# Fitting a nanobody to ferrous iron transport protein A

The site on this target, ferrous iron transport protein A from Bacillota, poses a mixed chemical problem. Greasy side chains need covering, a strand offers backbone hydrogen bonds, and nearby charges call for suitable partners. No binding was measured here, and every structure and outcome is a computed prediction.

Target sequence: MTLDLIKRGQCFKINRIDNETVRSQAIRFGIAEGEWLTCEEVVPAGPIVIRKNRQQIAMGRQLAKEISISLN

Starting nanobody: DVQLVESGGGLVQAGGSLRLSCAASGFTFSSYSMYWGRQAPGKGREWVSGIESGDGSTAYASSVKGRFTISRDNAKNTLYLQMNNLKPEDTALYYCVKGSDNDNILYSYTGGLFYWGQGTQVTVSS

Numbering is sequential along each chain and follows no antibody scheme. Each step mutates the working design, the best nanobody so far, and is compared with it. CDR1, CDR2 and CDR3 are the nanobody's binding loops.

## CDR3 and the target's strand

Problem 1. What do N104K, I105L and Y109F do together?

Solution. The variant is far inferior by the score. In the working design, Asn104 and Ile105 lie by target Gln25, while Tyr109 covers target Val49, Gln56 and Ala58 and pairs backbones with Gln56. These chemically modest changes leave no reliable pose, so contacts cannot explain the loss.

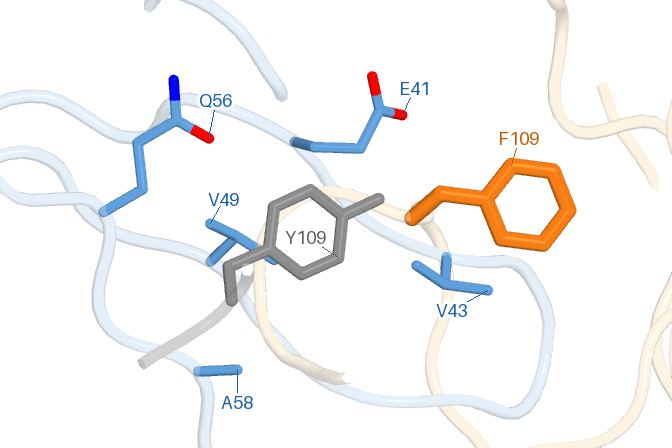
Y109F, overlaid on the earlier pose near target Val49, Gln56 and Ala58, with old side chains gray, new ones orange and target residues blue. Dashes in these pictures mark polar contacts in a single prediction; only those that persist from model to model count as bonds in the text.

Problem 2. How does I105L fare with Y35I and T110N?

Solution. Affinity is expected to fall. Tyr35 in CDR1 normally rests on target Val43 and Gly46, which a shorter isoleucine may fail to reach. With the pose uncertain, I105L or T110N, beside target Gln56, could equally be responsible.

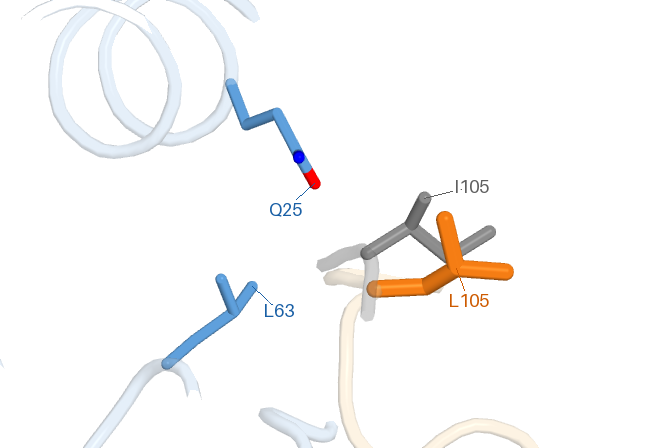
I105L with target Gln25 and Leu63.

Problem 3. What follows from N104Y and S108R?

Solution. This pair is inferior by the score. Binder Asn104 only grazes target Gln25 and Leu63, and Ser108 grazes target Phe29 and Gln56. Larger replacements might crowd the loop, but there is no dependable pose to check.

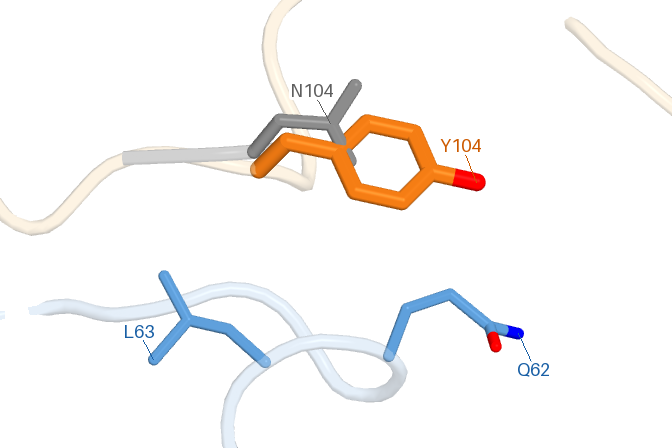
N104Y with target Gln62 and Leu63.

## CDR2 and the middle of CDR3

Problem 4. What is the effect of S57F with I105R?

Solution. They are expected to enhance affinity, and both enter the working design. Where serine only brushed target Ala45, Phe57 packs against Ala45 and Arg61, and binder Glu52 gains a salt bridge to Arg61. Arg105 trades packing on target Gln25 for a place near the like-charged target Arg28. The CDR2 gains plausibly outweigh that repulsion, though neither mutation is tested alone.

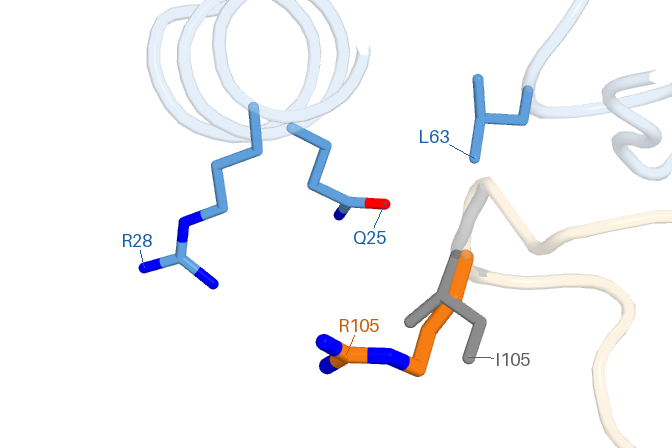
I105R with target Gln25, Arg28 and Leu63.

Problem 5. Where do D103T and Y107W lead?

Solution. They give a design that is inferior by the score. Trp107 keeps tyrosine's packing and backbone bond with target Ala58 and adds target Pro47 and Met59. Thr103, like the aspartate, stays peripheral near target Gly60. The contacts do not explain the decline.

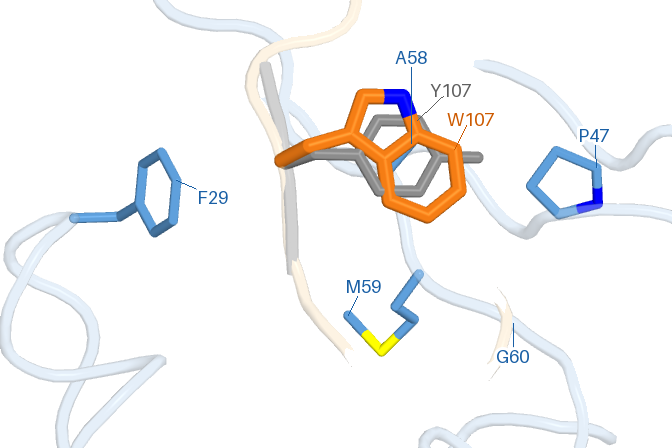
Y107W with target Pro47, Ala58 and Met59.

Problem 6. How do S33I, R105W and Y107M compare with the working design?

Solution. They are expected to reduce affinity sharply. Trp105 spreads across target Pro47 and Ala58 through Gly60, while Met107 keeps the backbone bond to Ala58 but loses the packing. Ile33 barely reaches target Ala45. Despite gains elsewhere, binder Leu106 lets go of target Gln25 and Glu52 of Ala45, suggesting a costly rearrangement.

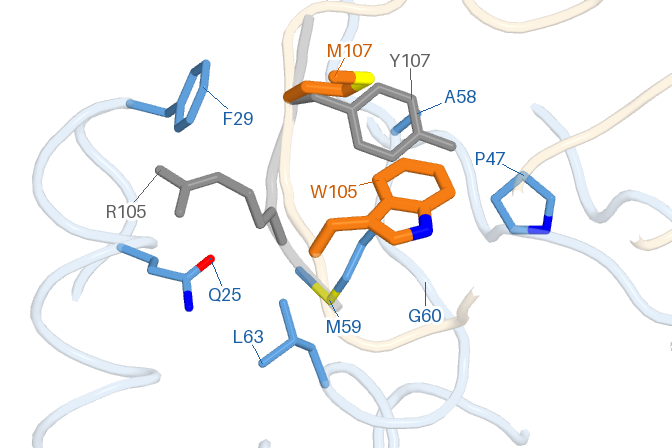
R105W and Y107M with target Pro47, Ala58, Met59 and Gly60.

Problem 7. What happens with A59G and N104L?

Solution. By the score, the result is inferior. Leu104 gains a backbone hydrogen bond to target Gln25, but Gly59 gives up most of alanine's contact with target Pro44 and Ala45. The missing methyl group may matter more than the added bond.

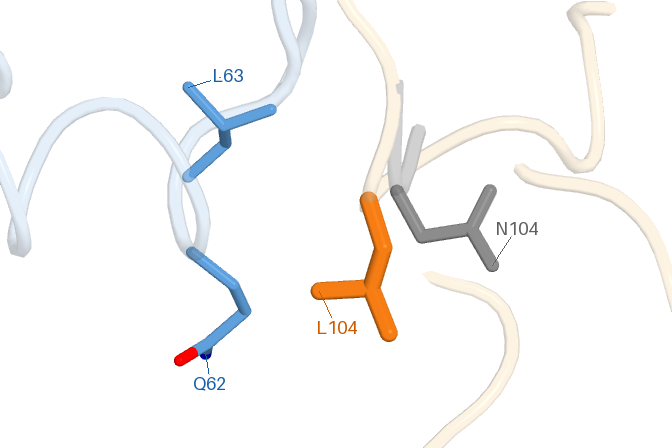
N104L with target Gln62 and Leu63.

## The helices and the Ala45 loop

Problem 8. What do L106I and F114Y bring?

Solution. The pair is superior by the score and is carried forward. Ile106 keeps leucine's backbone bond to target Gln25 and its packing on Gln25, Ala26, Phe29, Met59 and Leu63, dropping only Ile57. Tyr114 eases off target Pro47. Meanwhile binder Asp103 gains backbone bonds with target Gln62 and Leu63, so the benefit may lie in how the whole loop sits.

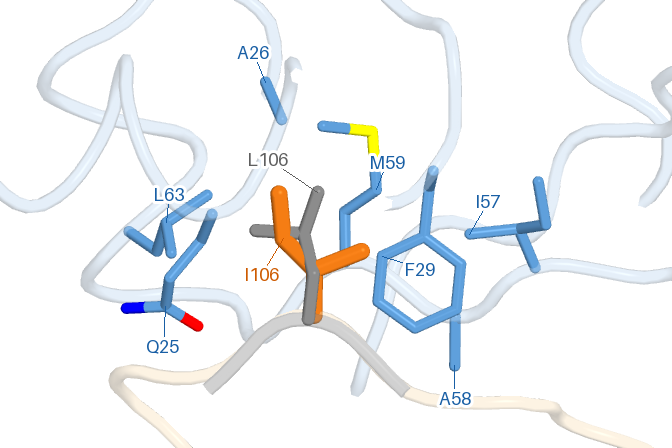
L106I among target Gln25, Ala26, Phe29, Met59 and Leu63.

Problem 9. How does the design respond to F57W and T110L?

Solution. Predicted affinity drops. Trp57 retains target Ala45 but loses phenylalanine's contact with Arg61, and binder Glu52 loses its salt bridge to that arginine. Leu110 merely skims target Gln56. The larger ring may disturb the charge pair.

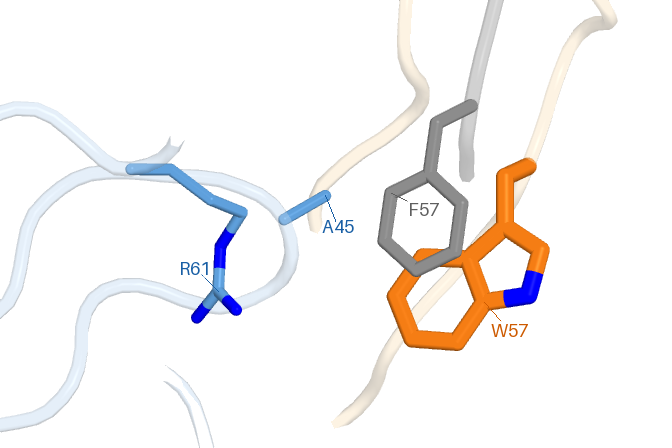
F57W with target Ala45 and Arg61.

Problem 10. What comes of Y35S with A59W?

Solution. A large reduction in affinity is expected, and no trustworthy pose emerges. Serine removes the ring covering target Val43 and Gly46, while tryptophan puts bulk where alanine meets target Pro44 and Ala45. A gap, a clash or both could be the cause.

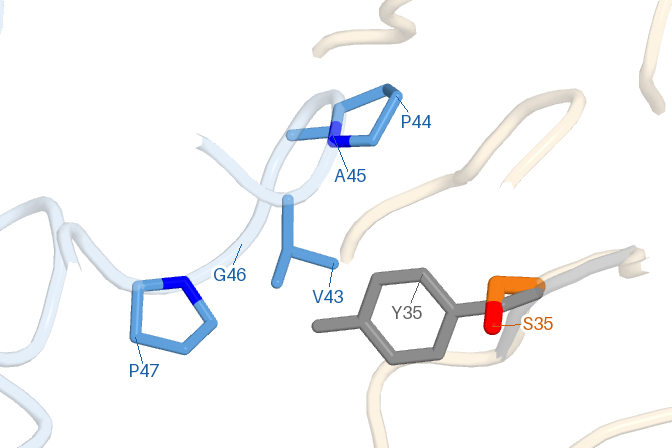
Y35S, overlaid on the earlier pose, with target Val43 through Pro47.

Problem 11. How do I51F and N104R perform?

Solution. Enhanced affinity is expected, and the working design takes both. Arg104 replaces asparagine's glancing contacts with packing on target Gln62 and a salt bridge to target Glu66. Binder Asp55 also pairs with target Arg61, while position 51 still hardly meets Ala45. Charge matching is a plausible reason, though lysine at 104 appeared among the rejected mutations of step 1.

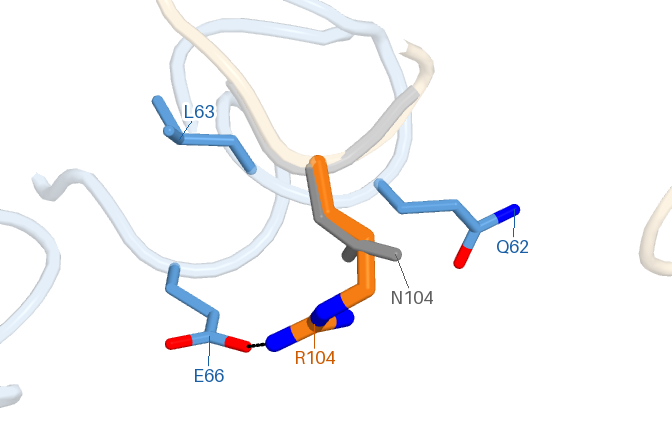
N104R with target Gln62, Leu63 and Glu66.

## CDR3 and the residues beneath it

Problem 12. What is the result of D103W, R105I and Y107H?

Solution. The score rates this variant far inferior. Trp103 packs on target Gln62 and Leu63 but loses aspartate's backbone bonds to Arg61 through Leu63. The bonds from binder 105 to target Gly60 and from 107 to Ala58 also vanish. Ile105 takes up the patch that binder Ile106 occupied, and His107 moves to target Phe29, as if the loop has slipped by one residue.

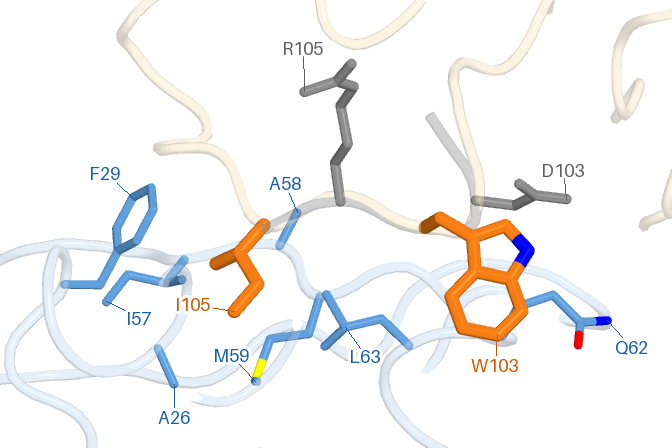
R105I and D103W with target Phe29, Met59, Gln62 and Leu63.

Problem 13. What about Y35R with T58V?

Solution. Affinity is expected to suffer greatly. Arg35 keeps target Val43 and hydrogen-bonds to the backbone of Pro44 and Ala45, but loses Gly46. Position 58 remains marginal, and binder Glu52 loses its hydrogen bond to target Gln62. Despite new polar contacts, a charge in this largely nonpolar spot may be costly.

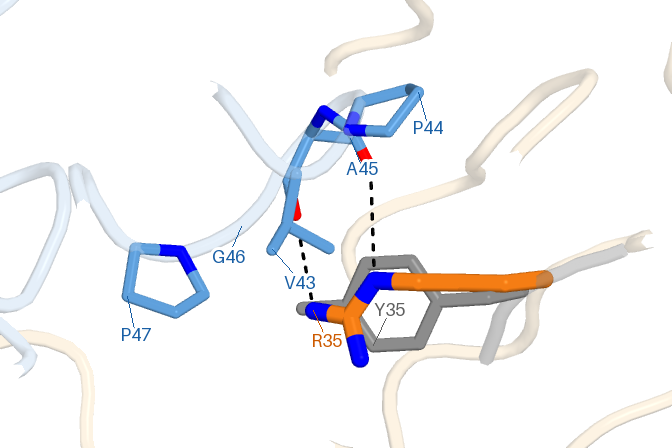
Y35R with target Val43 through Pro47.

Problem 14. What do G50S and Y109W produce?

Solution. The design is far inferior by the score and has no convincing pose. Binder Gly50 lies by target Pro44 and Ala45, and Tyr109 now covers target Val43 as well as Val49, Gln56 and Ala58. Both positions grow, so crowding is possible but unconfirmed.

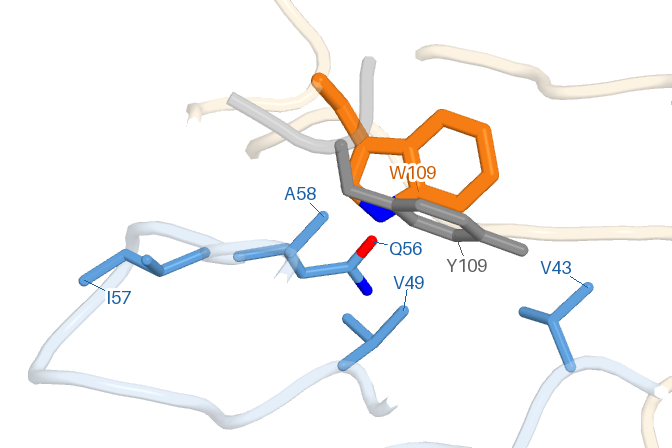
Y109W with target Val43, Val49, Gln56 and Ala58.

## CDR3 along the helices

Problem 15. How do D103S, S108P and L113K fare?

Solution. They are superior by the score, and all are kept. Ser103 preserves aspartate's backbone bonds with target Arg61, Gln62 and Leu63. Pro108 turns serine's light touch on target Phe29 into packing and may stiffen the loop. Position 113 has no lasting target contact before or after. Their separate contributions are unknown.

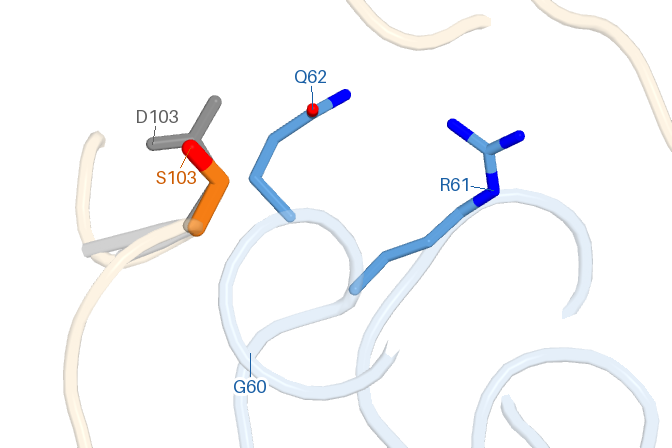
D103S with target Gly60, Arg61 and Gln62.

Problem 16. What follows from I106Y and Y107R?

Solution. They are expected to reduce affinity severely. Tyr106 leaves isoleucine's hydrophobic patch for target Gln62, and Arg107 loses tyrosine's backbone bond and packing with target Ala58. Binder Pro108 moves into the vacancy, while Ser103 loses its bonds to target Arg61 and Gln62. The loop appears to fall out of register.

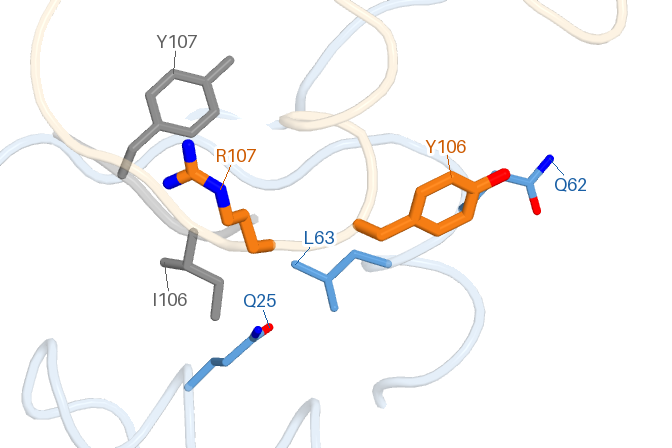
I106Y and Y107R with target Gln25, Gln62 and Leu63, the old binder overlaid on the new pose.

Problem 17. What is the effect of I106F with P108S?

Solution. The outcome is far inferior by the score. Phe106 holds isoleucine's patch and also reaches target Ile31, Ile57 and Ile67, but its backbone bond to Gln25 goes. Ser108 loosens from target Phe29, binder Ser103 loses its bond to target Arg61, and binder Arg104 releases target Gln25 and Gln62. Deeper burial may come at the neighbors' expense.

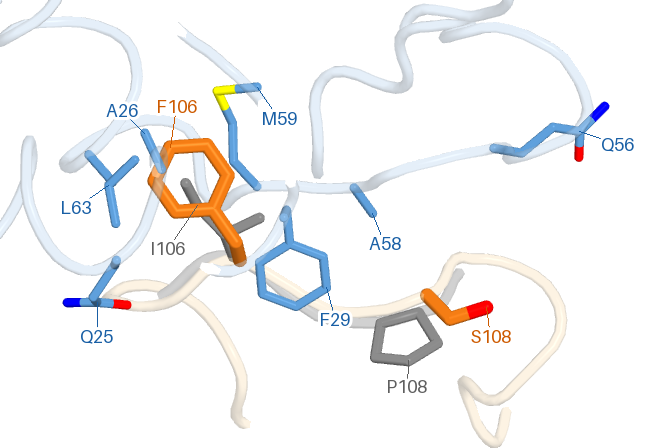
I106F and P108S with target Gln25, Phe29, Met59 and Leu63.

## What the target wants

The best design, from step 15, is far superior to the start by the score, and its interface is predicted with confidence.

Final nanobody: DVQLVESGGGLVQAGGSLRLSCAASGFTFSSYSMYWGRQAPGKGREWVSGFESGDGFTAYASSVKGRFTISRDNAKNTLYLQMNNLKPEDTALYYCVKGSDNSRRIYPYTGGKYYWGQGTQVTVSS

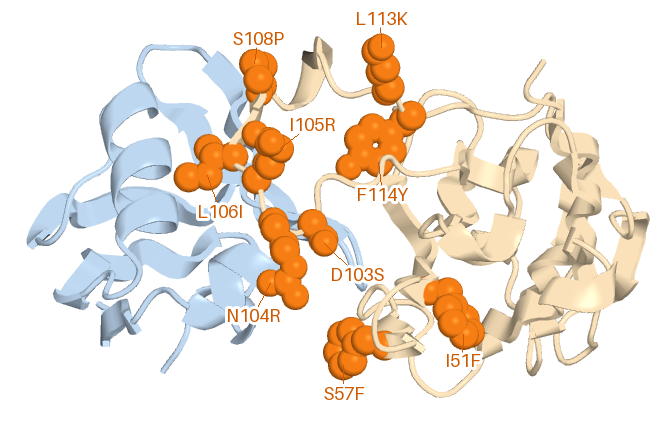
The final complex, target pale blue and nanobody pale orange, with side chains that differ from the start as orange spheres.

The predictions favor a CDR3 whose backbone at 103, 105, 107 and 109 bonds along the target from Gln56 to Leu63. They favor serine at 103, arginine at 104 and 105, a branched aliphatic residue at 106, and proline at 108 against target Phe29, with tyrosines at 107 and 109 over the strand. Arg104 packs on target Gln62 in the final model, though its salt bridge to Glu66 does not persist.

Around target Val43 through Gly46, they favor keeping binder Tyr35, framework Trp47 and the small Ala59. Binder Phe57 covers target Ala45 and Arg61, and the acidic Glu52 and Asp55 meet Arg61, with Asp55 also reaching target Lys65.

The predictions disfavor replacing Tyr35, Tyr107 or Tyr109, placing aromatics at 106, or adding tryptophan at 57, 59, 103 or 105. All these changes come in combinations, so individual blame is uncertain. Above all, they disfavor extra packing that costs the loop its backbone bonds.